Exploring mutations in a minibinder against a cyclic nucleotide-binding domain

The starting design was an 82-residue minibinder modelled against a cyclic nucleotide-binding domain-containing protein from Nocardioidaceae, with its third strand lying alongside a target strand. Every structure and binding effect described here was computed, not measured.

Target: MRRDRFAPDPETIARLKELSGLNDNDVQKVAELGRLVHLPDSWSLILETTPADAAYYILEGEVSVRRGGEEVATLGPGTFIGEAAIMNHSIRSAAVVTKTEVTALNFTPESGRELVAAVPSIGEAIAEADAERTADNAGE

Starting design: WVEREAVRAAKELLRRLGLSSIVKDVRVIAVGRIYYVKEEGELSRYADVQVELKDGSLVIILYAIKKRRFPRSMERFLRRFQ

A model of the two together, with the target as the first chain:
Amino acid sequence: MRRDRFAPDPETIARLKELSGLNDNDVQKVAELGRLVHLPDSWSLILETTPADAAYYILEGEVSVRRGGEEVATLGPGTFIGEAAIMNHSIRSAAVVTKTEVTALNFTPESGRELVAAVPSIGEAIAEADAERTADNAGE
Amino acid sequence: WVEREAVRAAKELLRRLGLSSIVKDVRVIAVGRIYYVKEEGELSRYADVQVELKDGSLVIILYAIKKRRFPRSMERFLRRFQ
């Protein structure tokens, strides 16, 4: 197996458990599949109309969801960003830019699919969020 | 050229902050993206520099191409890892 597995620190585990409500075993799996990243403010996690190749679960900080250069929403700790990479959507309908410094768990399409397989409740939450965002885009 | 300059500048900044011992790798992941960095007060082009730490985590910092330096906010951000 060539995918990196990361040894999660206790602080990340505790925060993830607080935000997600997952049991200890599932929290451990999420933390091991994700890669901890530290992002400055004003950084673009997702560019509009580009192929989705990364997903993020926000641990600290906030991001701005932007369409056509305008902020349409903000998302904070406990939210999944870039679920298209996991849900096989080919095109992003909005950009995502950090509003603050952000700490997050980063997933590739591969580790994201592994995450959904290993922790079905996360897959359900991702699918629910994806459906809400897809319905919003269609209403526009 | 920008990539080599940004990496060199990042390594020097990390060294000045005493962080070299926890850094595994430094690389540029994008060049020429336009950002508004508040402390710089203008839109400008940056190189997105990824710093991989020995614990496996990643840190992103922005190198100002025109000014040929990291904004002070990036230095302040990095101090969190001292």

The binder's Leu58 and Ile60 paired backbone to backbone with the target's Leu36 and His38. Its second helix placed Met74, Phe77 and Phe81 over the target's His38 to Pro40, and its Tyr35 and Asp48 met the target's Trp43. Salt bridges joined binder Glu52 to target Arg35, and binder Arg80 to target Glu101.

Once p.Ile60Ser + p.Phe77Arg was introduced, the design became a far weaker binder in the prediction. The binder's Ile60 and Phe77 had both covered the target's Leu39 and Pro40, and the variant could not be placed reliably. A small polar side chain and a charged one probably suited this nonpolar patch poorly.

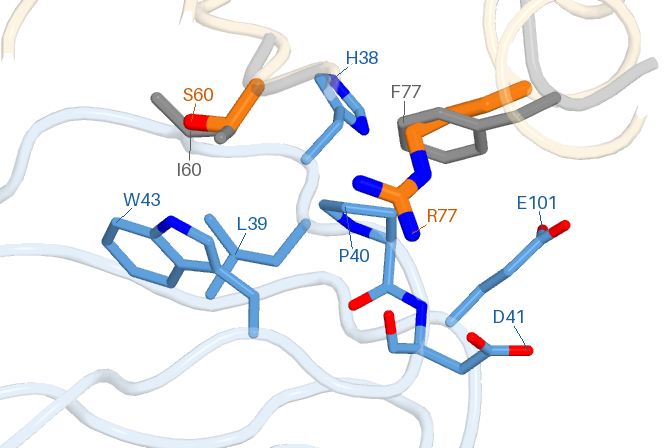
The p.Ile60Ser + p.Phe77Arg variant is laid onto the earlier pose near target His38 to Asp41, Trp43 and Glu101, with old side chains gray, new ones orange and target residues blue. Here and below, any dashes link polar atoms that lie close in one sampled model; the text goes by what most predictions agree on, which may be fewer bonds.

Adding p.Glu52Met + p.Leu58Phe should probably make binding weaker. In the binder's second strand, uncharged Met52 gave up the salt bridge to target Arg35, while Phe58 kept leucine's backbone pairing and its contact with target Arg35 and Val37. Either the missing charge or the bulkier ring could have been responsible.

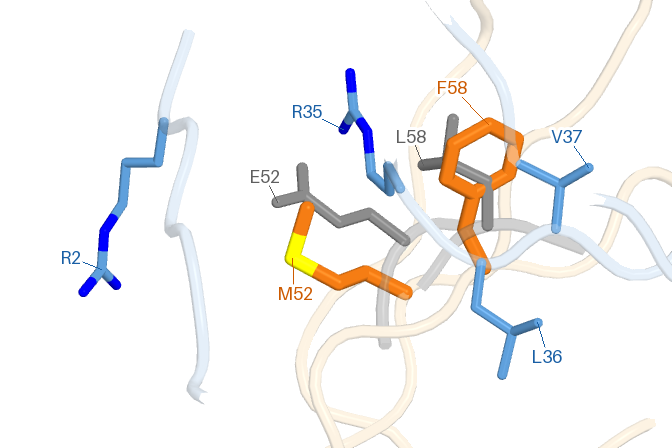
The p.Glu52Met + p.Leu58Phe mutations are shown with target Arg2, Arg35, Leu36 and Val37.

My read on p.Ser57Ala + p.Phe77Tyr was a large predicted loss in affinity. The binder's Ser57 had rested against target Leu36, and Phe77 against target His38 to Pro40 and Glu101. One position lost a hydroxyl and the other gained one, but no dependable complex emerged to show which mattered.

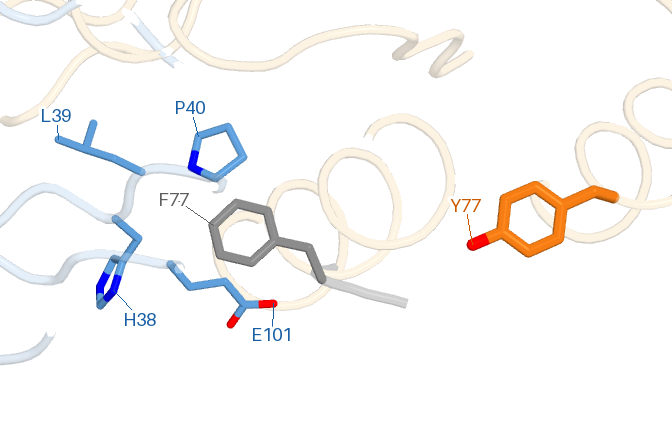
The p.Phe77Tyr mutation is overlaid on the earlier pose beside target His38, Leu39, Pro40 and Glu101.

Next came p.Ser57Lys + p.Phe77Tyr + p.Phe81Leu, which was predicted to worsen binding greatly. Besides repeating the tyrosine, it added a charge where the binder had met target Leu36 and removed a ring from target His38. Any of these might explain why its position on the target became uncertain.

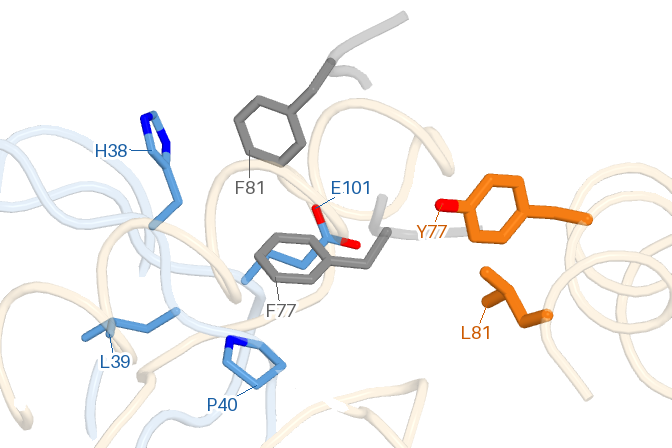
The p.Phe77Tyr + p.Phe81Leu mutations are overlaid on the earlier pose beside target His38, Leu39, Pro40 and Glu101.

Introducing p.Lys38Ala + p.Ser57Ala sharply lowered the computed affinity. Again no binding mode was clear. The binder's Lys38, in a loop, had made no lasting contact, so suspicion fell on Ser57. Every variant replacing that serine had fared badly, though none changed it alone.

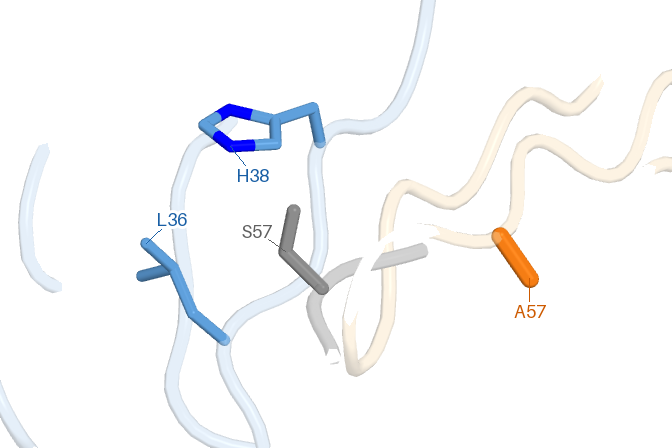
The p.Ser57Ala mutation is overlaid on the earlier pose beside target Leu36 and His38.

With p.Leu58Glu + p.Phe77Leu + p.Arg80Leu in place, the design became a much weaker binder in the model. These mutations put a charge where the binder had covered target Val37, shrank its helix's broad aromatic contact and removed the partner of target Glu101. No trustworthy arrangement remained to separate their effects.

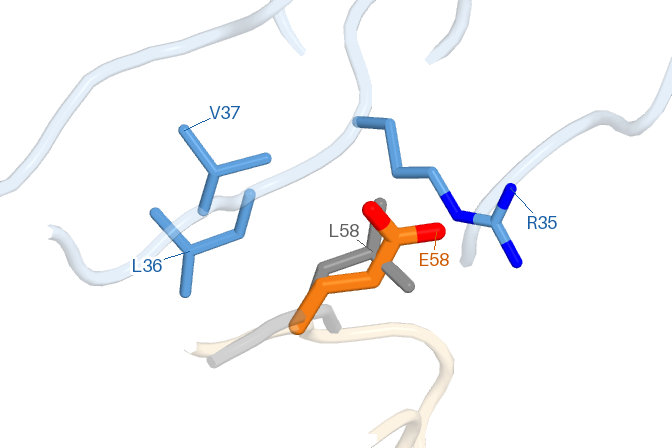
The p.Leu58Glu mutation is overlaid on the earlier pose beside target Arg35, Leu36 and Val37.

Adding p.Glu52Tyr + p.Gly56Phe + p.Arg80Val was expected to make binding far weaker. The charges behind both salt bridges were gone, and the binder found no settled position. Its Gly56 had also hydrogen-bonded through the backbone to target Arg35, perhaps in a shape that phenylalanine adopts less easily.

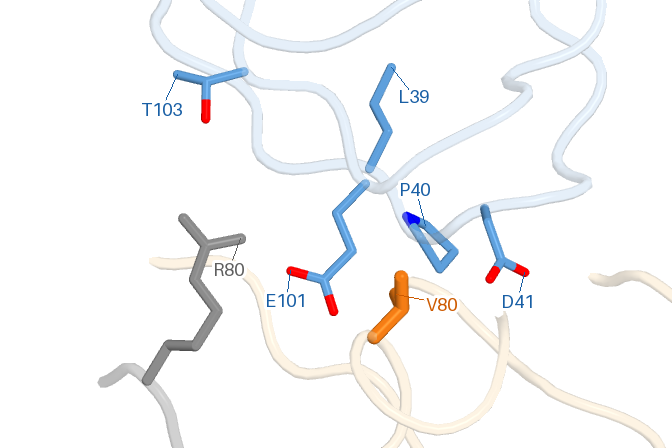
The p.Arg80Val mutation is overlaid on the earlier pose near target Leu39, Pro40, Asp41, Glu101 and Thr103.

For p.Leu58Tyr + p.Leu62Ser, the prediction read as no real difference in affinity. The binder's Tyr58 preserved the strand pairing and added a hydrogen bond to target Arg35, while Ser62, like the leucine before it, only grazed target Trp43. Binder Arg33 also gained a hydrogen bond to the backbone of target Ser44. Position 58 apparently had room for a ring, but the extra bonds brought no net benefit.

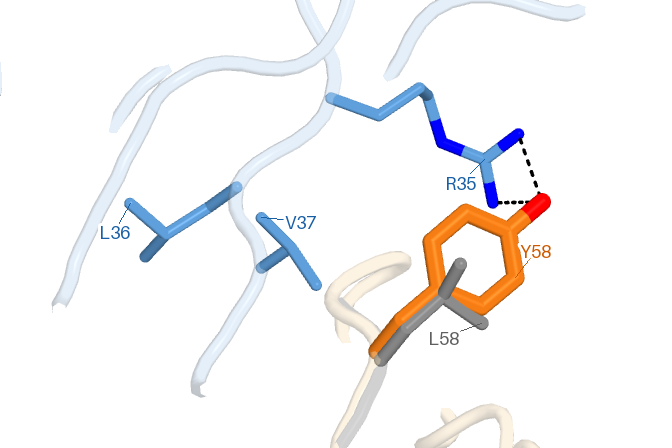
The p.Leu58Tyr mutation is shown with target Arg35, Leu36 and Val37.

The pair p.Leu58Tyr + p.Phe81His worsened predicted binding. This time the binder's Tyr58 hydrogen-bonded to target Asn106, and His81 stayed against target His38 while adding a hydrogen bond to it. Since the tyrosine had been tolerated before, the more polar ring at 81 was the likelier cause, although the contacts showed no obvious defect.

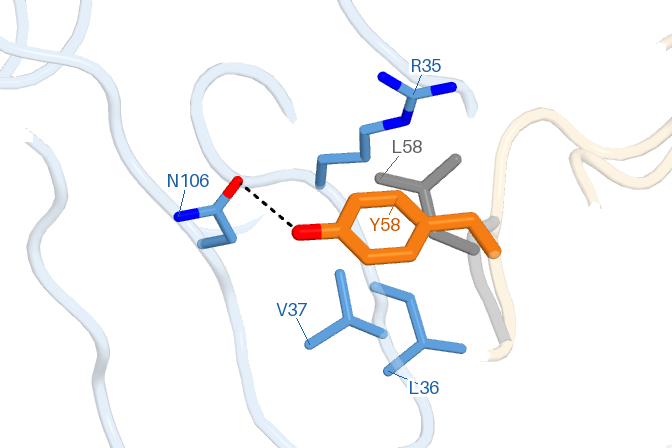
The p.Leu58Tyr mutation is shown with target Arg35, Leu36, Val37 and Asn106.

Introducing p.Tyr35Leu + p.Ile60Val + p.Phe77Ile lowered the modelled affinity. In the binder's first strand, Leu35 no longer reached target Trp43. Val60 kept isoleucine's contacts, but Ile77 lost target His38 and Leu39. The smaller side chains seemed to cover too little surface, despite new contacts from binder Lys38 and Leu62.

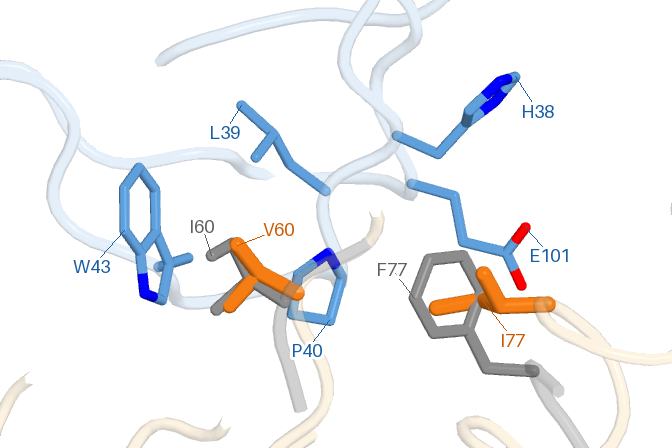
The p.Ile60Val + p.Phe77Ile mutations are shown with target His38, Leu39, Pro40, Trp43 and Glu101.

Once p.Glu52Ile + p.Phe77Trp + p.Phe81Arg was introduced, the design was predicted to be a far weaker binder. The binder's Ile52 could not form the salt bridge, but Trp77 met the same target residues as phenylalanine, and Arg81 both touched and hydrogen-bonded to target His38. These contacts did not explain so large a loss.

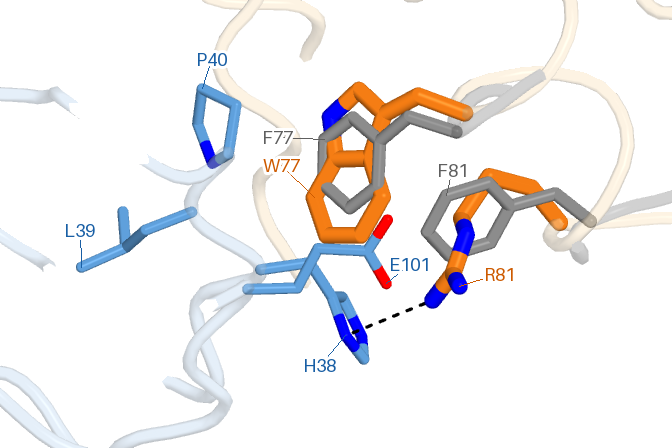
The p.Phe77Trp + p.Phe81Arg mutations are shown with target His38, Leu39, Pro40 and Glu101.

Adding p.Glu52Gln + p.Met74Phe + p.Phe81Lys should, by the computation, make binding much weaker. The binder lost its charge opposite target Arg35, traded flexible methionine for a rigid ring at target Pro40, and replaced the ring at target His38 with a charge. Its placement was too doubtful to single out a cause.

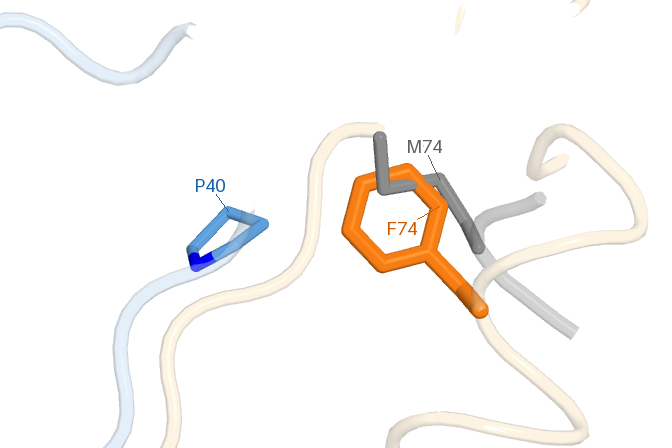
The p.Met74Phe mutation is shown with target Pro40.

My read on p.Glu39Asp + p.Arg80Lys was a predicted gain in affinity. The binder's Lys80 kept the salt bridge to target Glu101 and also lay closely against that residue, while binder loop position 39 had no lasting contact before or after. A snugger charge pair was a plausible explanation, though neither mutation was tested alone. Both were carried forward in the best design so far.

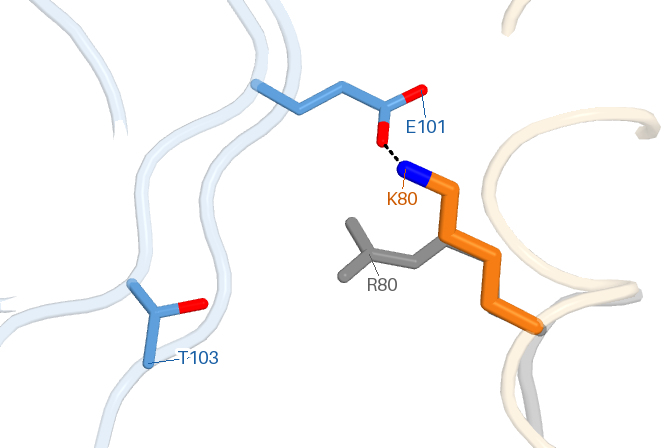
The p.Arg80Lys mutation is shown with target Glu101 and Thr103.

Then came p.Glu52Met + p.Phe81Trp, which left predicted binding about level with the best design so far. The binder's Trp81 covered target His38 as phenylalanine had, Met52 only brushed target Arg35, and Lys80 lost its close packing. Either the salt bridge from position 52 was dispensable or the larger ring offset its loss. The pair was not kept.

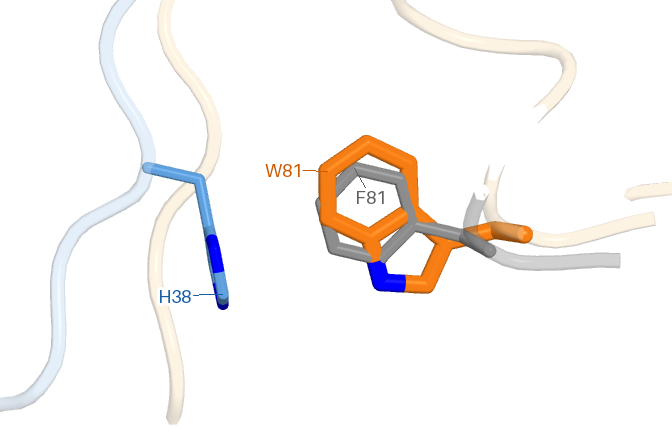
The p.Phe81Trp mutation is shown with target His38.

Introducing p.Ala30Ser + p.Ile34Glu + p.Tyr35Arg into the binder's first strand raised its computed affinity. Binder Tyr35 had leaned on target Trp43 and Ser44, whereas the arginine only skimmed target Ser42 to Ser44. Positions 30 and 34 stayed clear of the target, and binder Leu62 gained contact with target Pro40. The binder may have settled differently, but the contacts did not clearly account for the gain. All three mutations joined the best design so far.

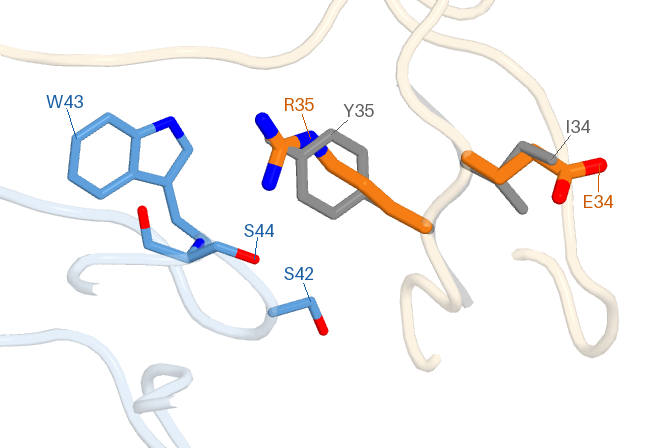
The p.Ile34Glu + p.Tyr35Arg mutations are shown with target Ser42, Trp43 and Ser44.

With p.Arg33Lys + p.Ala64Asn added, the design became neither a tighter nor a weaker binder in the model. The binder's Arg33 had rested on target Leu47, which the shorter lysine hardly reached, and position 64 remained out of contact. Binder Arg35 gained a hydrogen bond to the backbone of target Ser42 while Leu62 slipped off target Trp43, perhaps an even trade. Neither mutation was kept.

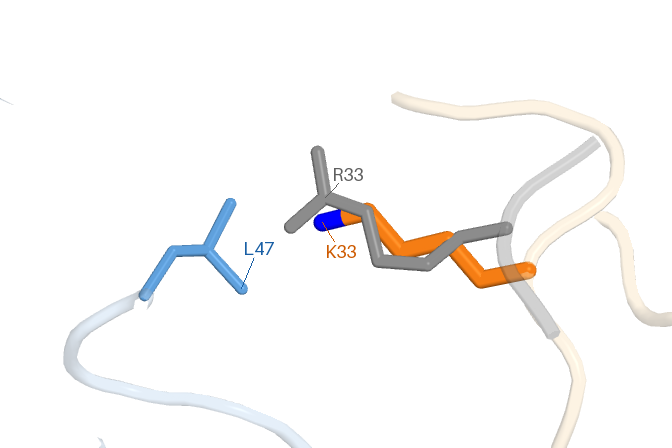
The p.Arg33Lys mutation is shown with target Leu47.

Adding p.Arg8Glu + p.Ser21Asp + p.Arg33Lys was expected to make binding no different. The new acids, in the binder's first helix and a loop, did not engage the target. Lys33 again loosened the contact with target Leu47, and binder Lys38 gained a hydrogen bond to the backbone of target Lys99. These shifts seemed peripheral, and the variant was set aside.

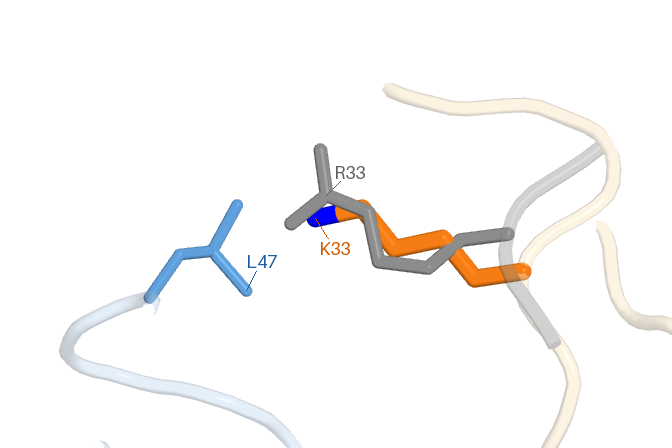
Target Leu47 is drawn beside the p.Arg33Lys mutation.

My read on p.Arg8Glu + p.Arg33Lys + p.Val51Ile was no real difference in predicted affinity. Binder positions 8 and 51 stayed out of the interface, and the trade between binder Arg35 and Leu62 recurred. Every variant with Lys33 had come out level, suggesting that close contact with target Leu47 contributed little. These mutations were also left behind.

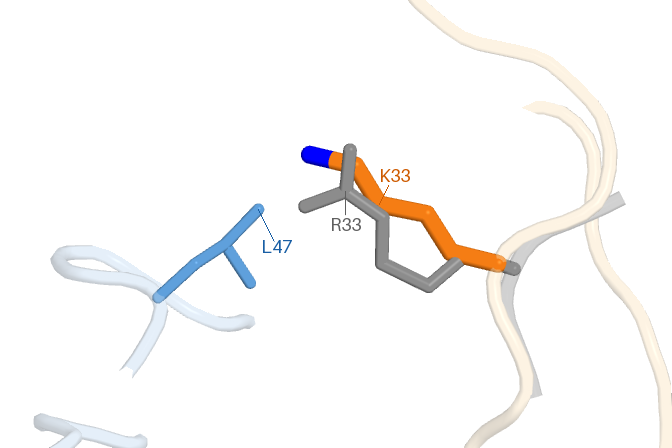
The binder's p.Arg33Lys mutation appears next to target Leu47.

The best design overall carried p.Ala30Ser + p.Ile34Glu + p.Tyr35Arg + p.Glu39Asp + p.Arg80Lys. It was predicted to bind better than the start, with a confidently modelled interface.

Final design: WVEREAVRAAKELLRRLGLSSIVKDVRVISVGRERYVKDEGELSRYADVQVELKDGSLVIILYAIKKRRFPRSMERFLRKFQ

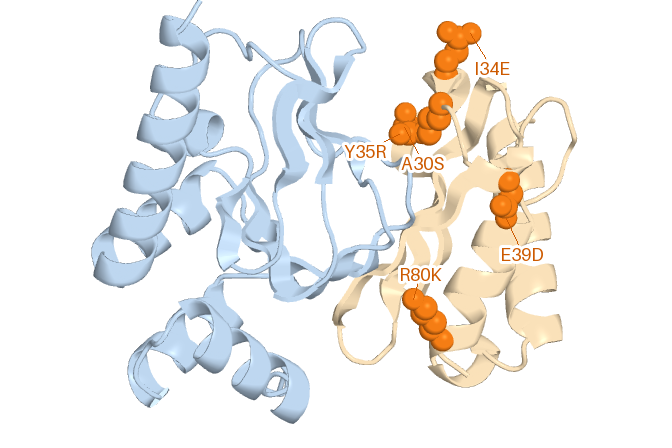
The whole final complex is shown with the target pale blue, the binder pale orange and side chains that differ from the start as orange spheres.

For this target, the predictions favor a binder strand paired with target Leu36 and His38, retaining Gly56 and Ser57, with leucine or possibly tyrosine at 58 and isoleucine at 60. Around target His38 to Pro40 and Trp43, they favor nonpolar cover from binder Leu62, Met74, Phe77 and a large hydrophobic ring at 81. They favor a positive charge at binder position 80 facing target Glu101, with lysine in the best design, and they retain Asp48 at target Trp43 and, less decisively, Glu52 at target Arg35. The binder's first strand accepted polar and charged residues. The changes to avoid, judged only in combinations, are replacing Ser57 or Phe77, shrinking Ile60, making position 81 polar and removing the charge at 80. Extra hydrogen bonds were no guarantee of better predicted binding.